Q: An arginine on a loop of the target, a serine/threonine protein kinase from Archangium, sits between acidic residues from both chains of an antibody Fv.

The target, possibly one domain of the kinase: MSPDGTPLPQDCPREALEAMAEMGIGPSASIESMSVIMDERWGESGKTRLVEGPVVGYLYEPYRQLPRRTRLFGQVWTGGEMVIVRYDAIQVPGGSRRPICAEADDSGGQEKDPASPRGVAIIPDNVAAVRLVARYGEIDPSRPPGRLYIYRDINDLPPKVRERLKK

The starting binder: VH: EVQLQQSGVELVRAGSSVKMSCKASGYDFAYYAMNWVKQRPGQGLEWIGYNFLKRGRITYNEKFKGKTTLTVDKSSNTAYMQLRSLTSEDSAVYFCARDSIYYDELGLDYWGQGTTLTVSS VL: DIQMTQIPSSLSASLGDRVSISCRASQDLLINVNWYQQKPDGTIKLLIYFANNLHSGVPSRFSGSGSGTDYSLTISNLEQEDIATYFCQQDMMSPFTFGGGTKLEIK

Predicted starting complex, target first:
């Protein structure tokens, strides 16, 4: 962990690389990415709130042999200026949980809303480009950096989402 | 309330092009995918493709990939579909339909009224 | 492409009847099935999403069921307004294919 609580770069475990290869997916030299709803609890349009800790997202679009609604499991870090989301497992609907390495990537670059509560990132959009990686947090000059967007006002969130956050 | 208002009837000659519109209201246009569906007379529904506005990704049914171009104008909340090199096989009703982004609510939840295209020789 | 086979292609029934429409896929859909109603005037609306969930405002006499490759739409207590053509659709994998449709008439 860096001093601000953001995760350091980390190699993808061999087991995850092998599992991704078996699934016909894996790190890519292209800019191709998955369209992921980052947190399935945040199912309404508009602004969203990512809570630090465990997160479950899902594929909005099919990707390779992975169907829509495939779940991704991971972690959110909110301690730095930018929100970081890393997924380490995937589950096709009705299937078993399999290891992967993927991280949210946003070519637009986004910062946390300055009014975000501690341990929360208020962001405008629950949709992210997510890339399969051989190493988390690696800087690759041939691809855009990953960033997440931050919203300024929790009251701009849909009422149903606000109630979930109070729990 | 969610509404999708499509452009009116089109009568065009074979070999030409046509561009039809779908104006959205009652929701945040940029957050949903806009789908297009074809229905030939007396036949079923055929998915053409979608524009996923949030990601800027356009995905076509391979069958329509050279025939169609999907675009949007976010400032007017309007989606467009252009068909080129028209033949009688393109005579159909064309629908726009919104795809929900919510995990338990995916599906084409709101449809336009359809645009009838007739291609004459 | 995933093939969607819908039977019957047409159906004639009486008011108050209970009818079922079948949709079979060429592969497991993992319950990614939607049902649509097209009224005689051509307007289309979503009835059922994710195999068995009613869309907002849809009467409870409509229900969906199924798993794997086999799905059905059931209409209980048929009413005059149910005269329509019904379509299933898979939205699991692109291209998102529809069944051939079932035209329902009421005697």
């Amino acid at each position: 962990m860096s001093p601000d609580g953001t995760p350091l770069p980390q190699d993808c475990p061999r087991e995850a690389l092998e599992a991704m290869a078996e699934m016909g997916i894996g790190p890519s030299a292209s800019i191709e990415s998955m369209s992921v709803i980052m947190d399935e609890r945040w199912g309404e349009s508009g602004k969203t709130r990512l809570v630090e800790g465990p997160v479950v997202g899902y594929l909005y679009e099919p990707y390779r042999q992975l169907p829509r609604r495939t779940r991704l499991f991971g972690q959110v870090w909110t301690g730095g200026e930018m929100v970081i989301v890393r997924y380490d497992a995937i589950q096709v609907p009705g299937g078993s949980r399999r290891p992967i390495c993927a991280e949210a990537d946003d070519s637009g670059g986004q910062e946390k809303d300055p009014a975000s509560p501690r341990g929360v990132a208020i962001i405008p959009d629950n949709v992210a480009a997510v890339r399969l990686v051989a190493r988390y947090g690696e800087i690759d000059p041939s691809r855009p950096p990953g960033r997440l967007y931050i919203y300024r006002d929790i009251n701009d969130l849909p009422p149903k989402v606000r109630e979930r956050l109070k729990k | 309330e969610v509404q999708l208002q499509q452009s009116g009837v089109e009568l065009v000659r074979a070999g030409s092009s046509v561009k039809m519109s779908c104006k959205a209201s009652g929701y945040d246009f940029a957050y949903y995918a806009m789908n297009w569906v074809k229905q030939r007379p007396g036949q079923g529904l055929e998915w053409i493709g979608y524009n996923f506005l949030k990601r800027g990704r356009i995905t076509y049914n391979e069958k329509f990939k050279g025939k169609t171009t999907l675009t949007v104008d976010k400032s007017s909340n309007t989606a467009y579909m252009q068909l080129r090199s028209l033949t009688s096989e393109d005579s159909a009703v064309y629908f726009c339909a919104r795809d929900s982004i919510y995990y338990d609510e995916l599906g084409l939840d709101y449809w336009g009224q359809g645009t009838t295209l007739t291609v004459s020789s | 492409d995933i093939q969607m086979t819908q039977i019957p292609s047409s159906l004639s029934a009486s008011l108050g009847d209970r009818v079922s429409i079948s949709c079979r896929a060429s592969q497991d859909l993992l319950i990614n099935v939607n049902w649509y109603q097209q009224k005689p005037d051509g307007t289309i609306k979503l009835l059922i999403y994710f195999a068995n969930n009613l869309h907002s405002g849809v009467p409870s006499r409509f229900s969906g069921s199924g798993s794997g490759t086999d799905y059905s739409l059931t209409i209980s207590n048929l009413e005059q307004e149910d005269i329509a053509t019904y379509f299933c659709q898979q939205d699991m994998m692109s291209p998102f294919t529809f069944g051939g449709g079932t035209k329902l008439e009421i005697k």

How should I read what follows?

A: Every structure and binding effect here is predicted, and none is an experimental finding. HC and LC mark the binder's heavy and light chains, each numbered sequentially; unmarked residues, like that arginine, R68, are the target's. Each round is compared with the template, the best design so far.

Q: Would the binder bind better or worse after HC Y50I+Y103F+L106R?

A: Far worse, by prediction, with no reliable pose. HC Y50 in CDR-H2 hydrogen-bonds to E61, which isoleucine's side chain cannot do. In CDR-H3, HC Y103 lies against Y58, R69 and R71, and HC L106 against Y60, R68 and R69. Another arginine there might be repelled, but no mutation is isolated.

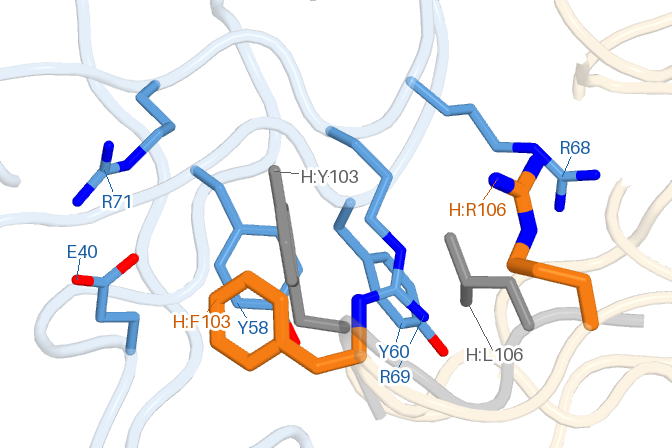
HC Y103F and L106R near Y58, Y60, R68, R69 and R71, with old side chains gray, new ones orange and target residues blue. The close-ups each come from a single predicted structure, whose polar contacts are dashed; a bond that most other predictions lack is treated as absent in the text.

Q: Is HC Y103D likely to strengthen binding?

A: No, it probably weakens it greatly, and the pose becomes uncertain. Aspartate might seem suited to R69 and R71, but charge apparently cannot replace a broad ring lying against them and Y58.

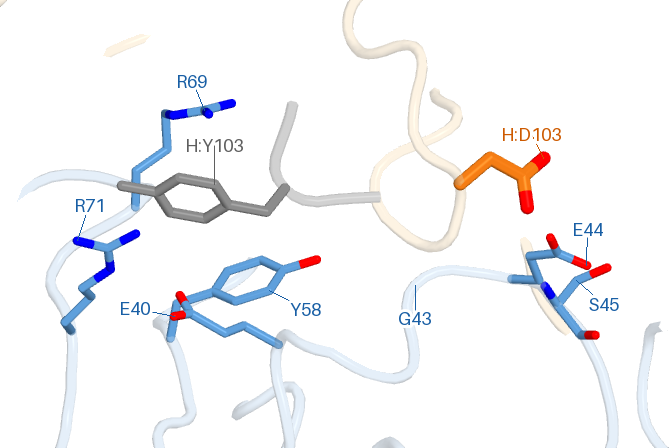
HC Y103D laid onto the earlier pose, near Y58, R69 and R71.

Q: Can you tell me whether HC E105W improves or worsens binding?

A: It is predicted to worsen it sharply, leaving no dependable pose. This CDR-H3 glutamate has no steady target contact, so contacts don't explain the loss. Its charge may suit nearby R69, or tryptophan may crowd the loop.

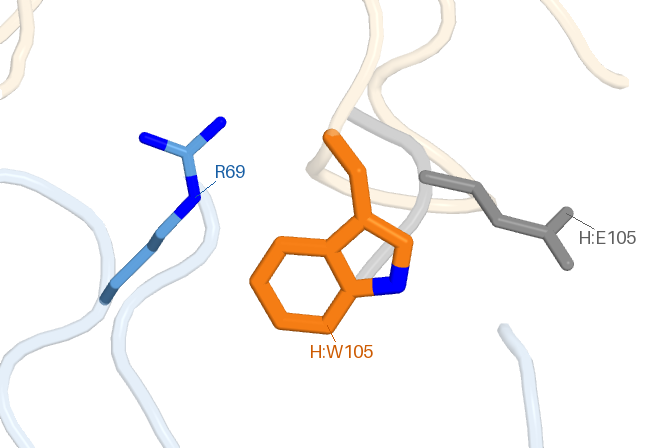
HC E105W beside R69.

Q: Would binding be better or worse after HC L106N?

A: Much worse, the prediction says, without a settled pose. Leucine offers a nonpolar surface to Y60 and the stems of R68 and R69, which polar asparagine probably covers poorly.

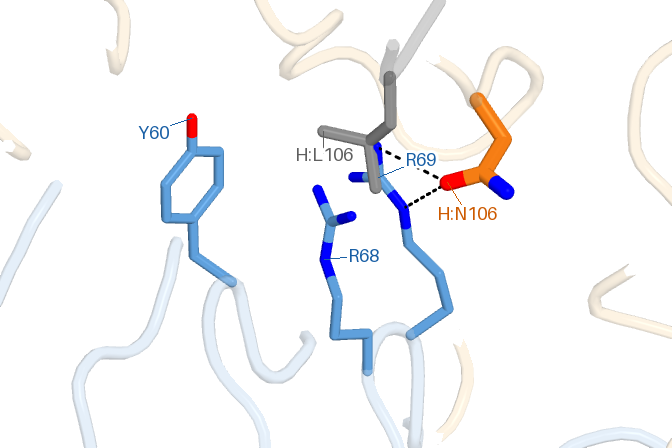
HC L106N with Y60, R68 and R69.

Q: Is HC G56D likely to strengthen binding?

A: Yes, likely, and it enters the template. Neither residue at this CDR-H2 position steadily touches the target, and HC R55 loses its contact with S35, so the contacts leave the gain unexplained.

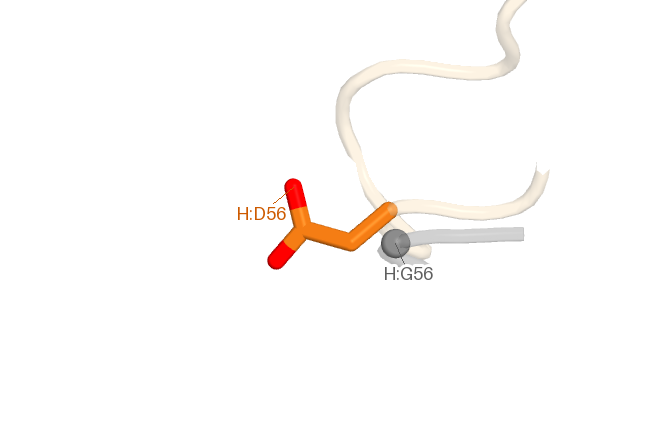
HC G56D, with no target residue close enough to draw.

Q: Does HC Y31L+Y32W+F52I improve or worsen binding?

A: It worsens predicted binding severely, and no clear pose emerges. In CDR-H1, HC Y31 touches E44, S45 and V127 and hydrogen-bonds to the E44 backbone, while HC Y32 has no steady contact. HC F52 in CDR-H2 rests against S35, Y60, E61 and V127. Losing those contacting rings may matter, though the mutations can't be separated.

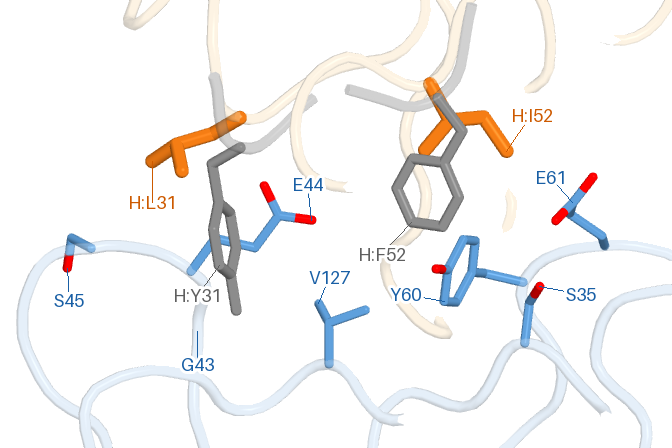
HC Y31L and F52I near S35, E44, S45, Y60, E61 and V127.

Q: Would the binder do better or worse with HC L53P+L106N plus LC N32Q?

A: Worse, as modelled. HC L53P in CDR-H2 has no steady contact before or after. HC N106 hydrogen-bonds to R69 but lacks leucine's packing. In CDR-L1, LC Q32 trades a hydrogen bond with R69 for one to the R68 backbone. Lost packing fits the earlier HC L106N result, although here a pose survives and the blame is uncertain.

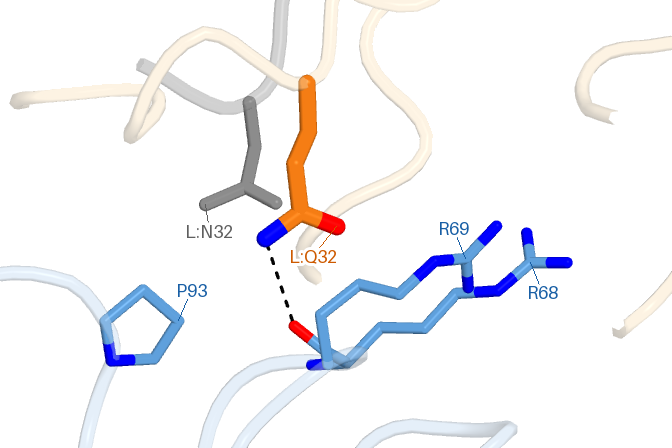
LC N32Q with R68, R69 and P93.

Q: Is LC D91E likely to strengthen binding?

A: No, it probably weakens it considerably. This CDR-L3 aspartate forms salt bridges with R68 and R69. Glutamate keeps only R68, and HC L106 loses its Y60 contact and backbone bond to R69. With charge unchanged, the extra length seems responsible.

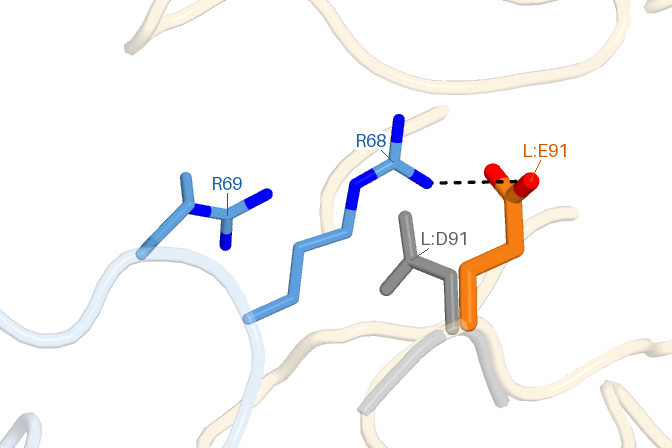
LC D91E with R68 and R69.

Q: Can you tell me whether HC D99A improves or worsens binding?

A: It is expected to worsen it greatly. This CDR-H3 aspartate pairs with R68 and makes a backbone hydrogen bond to Y60, whereas alanine merely grazes Y60. R68 appears to need an acid from each chain.

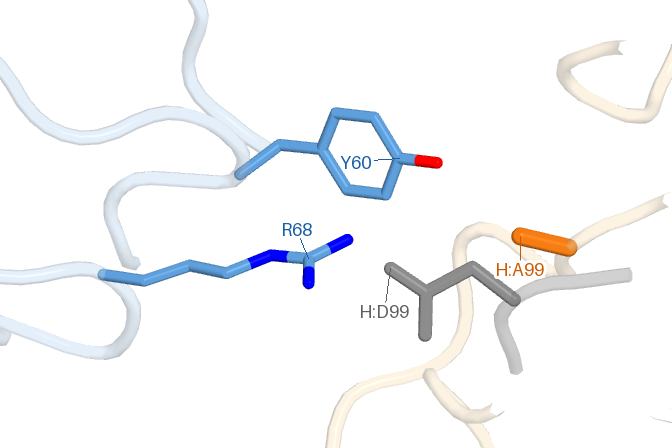
HC D99A with Y60 and R68.

Q: Would binding be better or worse after HC I101V plus LC L30Y+M92A?

A: Better, by prediction, so all three join the template. The pose shifts, and HC V101 in CDR-H3 keeps its Y58 and Y60 contacts while exchanging G43 for W42. In CDR-L1, LC Y30 lies against P67, V92 and P93, where leucine only brushes the prolines. LC A92 in CDR-L3 gives up packing against P67 but keeps the backbone bond to R68. Aromatic rings suit prolines, but no mutation earns the credit alone.

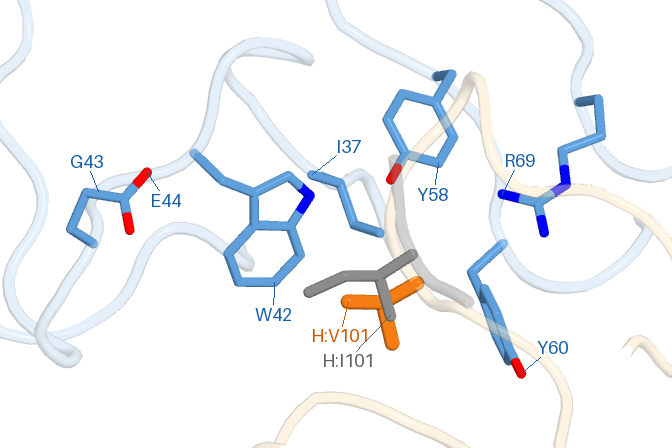
HC I101V near W42, G43, Y58 and Y60.

Q: Is HC Y50M likely to strengthen binding?

A: No, it is probably neutral, and the template stays. Methionine still touches E61 but loses tyrosine's hydrogen bond to it and the Y60 contact, so that bond looks dispensable here.

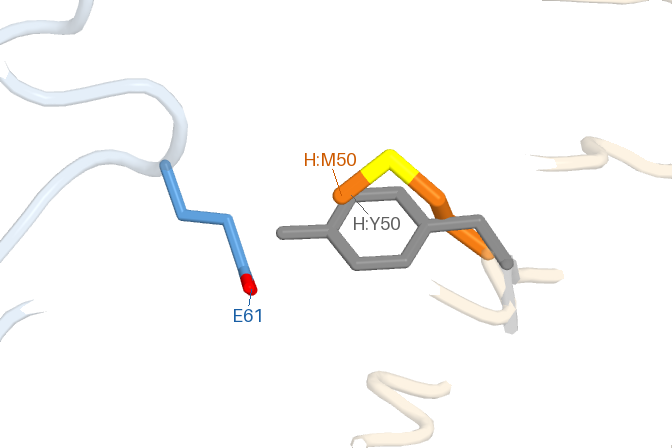
HC Y50M beside E61, with the old binder laid onto the new pose.

Q: Does HC R55I improve or worsen binding?

A: It improves predicted binding and is carried forward. In the template, this CDR-H2 arginine only rests against V127. Isoleucine does likewise, plausibly suiting a nonpolar neighbor better. HC K54 also gains a salt bridge with D125, and HC L106 regains Y60 and R68, though other CDR-H3 contacts lapse.

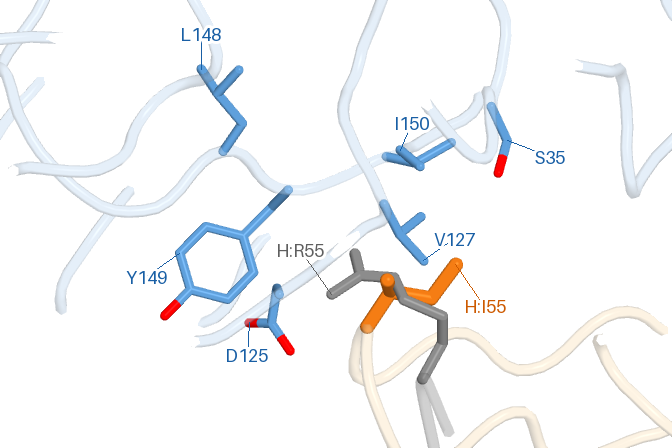
HC R55I near S35, D125 and V127.

Q: Would the binder bind better or worse after LC A92F?

A: Far worse, according to the prediction. Phenylalanine keeps the backbone bond to R68 and adds contact with P67 and P93, but HC V101 and HC Y102 lose W42, and HC Y31 loses its bond to G46. The ring may tilt the binder away from those residues.

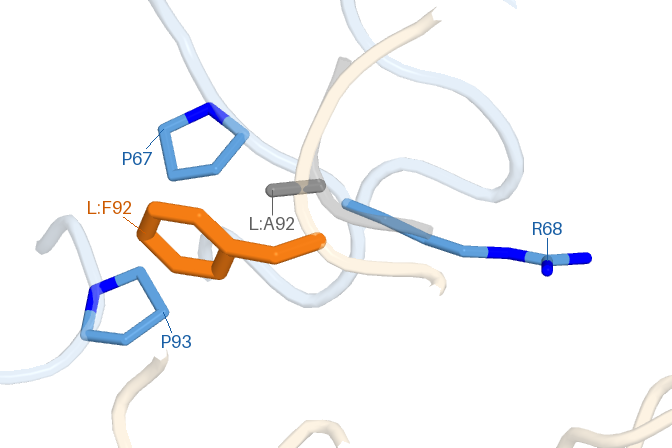
LC A92F with P67, R68 and P93.

Q: Is LC S94F likely to strengthen binding?

A: No, probably neutral, so it isn't kept. This CDR-L3 serine hardly reaches P62, while phenylalanine lies against E61 and P62. However, HC T59 loses its hydrogen bond to E61 and HC R57 its packing there, so the changes may cancel.

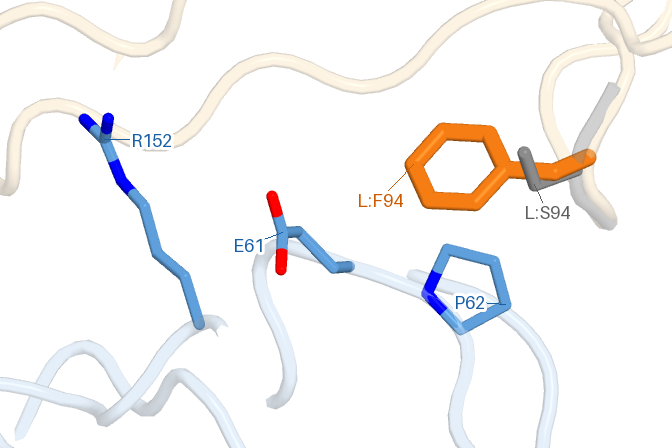
LC S94F with E61, P62 and R152.

Q: Can you tell me whether HC R57K plus LC N32Q+M93Y improves or worsens binding?

A: It worsens it markedly in the model. HC K57 in CDR-H2 keeps the E61 salt bridge but loses arginine's packing. LC Q32 retains the bonds to R68 and R69. LC Y93 in CDR-L3 still touches Q65 and P67, adding a bond to the Q65 backbone. Elsewhere, HC A33 and HC D99 lose contacts with Y60, which may matter, but the responsible mutation is unclear.

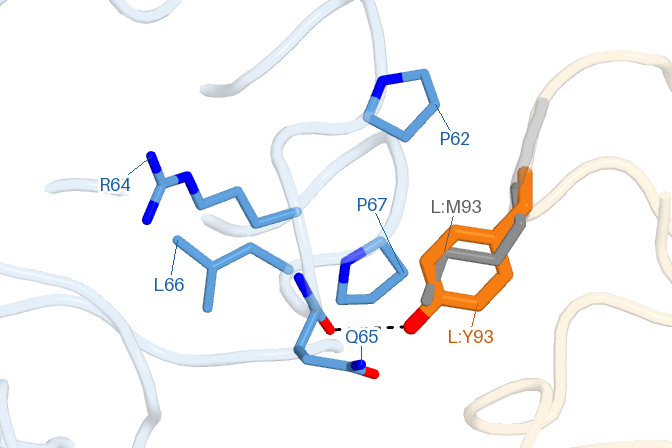
LC M93Y near P62, Q65 and P67.

Q: Would binding be better or worse after HC Y103L plus LC N32Q+D91E?

A: Much worse, as predicted. HC L103 keeps Y58 and picks up E40 but loses R69 and R71. LC Q32 loses its hydrogen bond to R69, and LC E91 keeps the R68 salt bridge without the packing. LC D91E is already costly alone, so the others' shares are unknown.

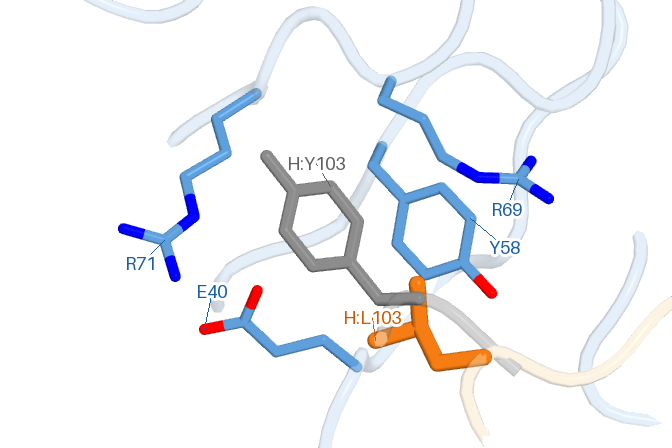
HC Y103L with E40, Y58, R69 and R71.

Q: Is HC K54L likely to strengthen binding?

A: No, probably neutral, leaving the template unchanged. This CDR-H2 position swaps a salt bridge with D125 for nonpolar contact with W42 and V127, apparently an even trade.

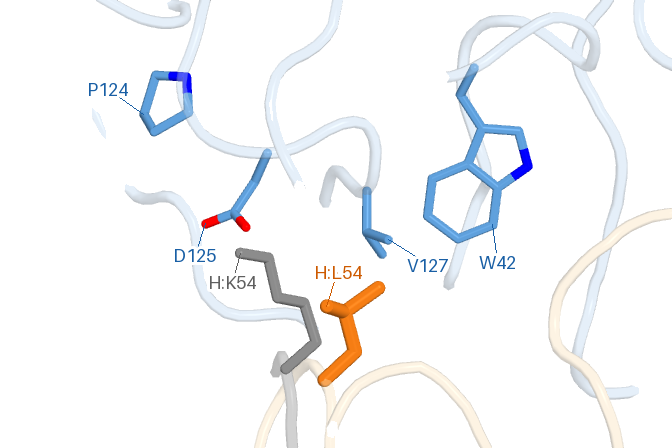
HC K54L with W42, P124, D125 and V127.

Q: Which design comes out best overall?

A: The one carrying HC R55I+G56D+I101V and LC L30Y+M92A, predicted to bind far better than the start, with a well-defined modelled interface.

Its sequence: VH: EVQLQQSGVELVRAGSSVKMSCKASGYDFAYYAMNWVKQRPGQGLEWIGYNFLKIDRITYNEKFKGKTTLTVDKSSNTAYMQLRSLTSEDSAVYFCARDSVYYDELGLDYWGQGTTLTVSS VL: DIQMTQIPSSLSASLGDRVSISCRASQDLYINVNWYQQKPDGTIKLLIYFANNLHSGVPSRFSGSGSGTDYSLTISNLEQEDIATYFCQQDAMSPFTFGGGTKLEIK

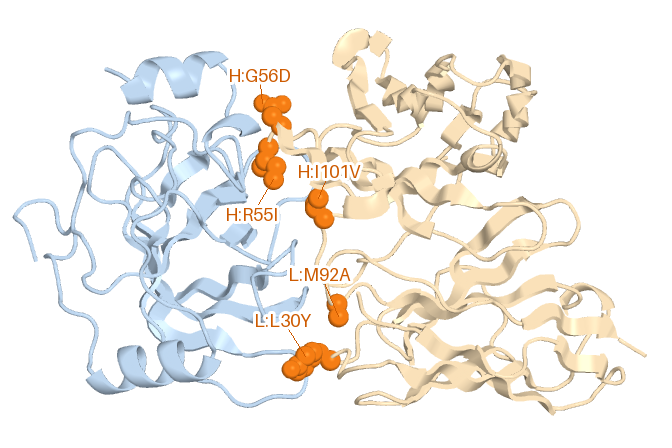
The final complex, target pale blue and binder pale orange, with side chains that differ from the start as orange spheres.

Q: What does this target want from a binder?

A: The predictions favor a close fit around Y58, Y60, R68 and R69. That means aspartates at HC 99 and LC 91 to pair with R68, tyrosine at HC 103 against Y58, R69 and R71, and leucine at HC 106 against Y60 and the arginine stems.

Further out, they favor isoleucine at HC 55 beside V127 and, for unclear reasons, aspartate at HC 56 and glutamate over tryptophan at HC 105. HC V101, LC Y30 and LC A92 are supported as a set, with the tyrosine covering P67 and P93. HC 50, HC 54 and LC 94 tolerate the replacements tried.

The predictions argue against removing HC D99's charge, lengthening LC D91, replacing HC Y103 with an acid, making HC L106 polar or putting a bulky ring at LC 92. Added contacts don't guarantee better predicted binding when others are lost elsewhere.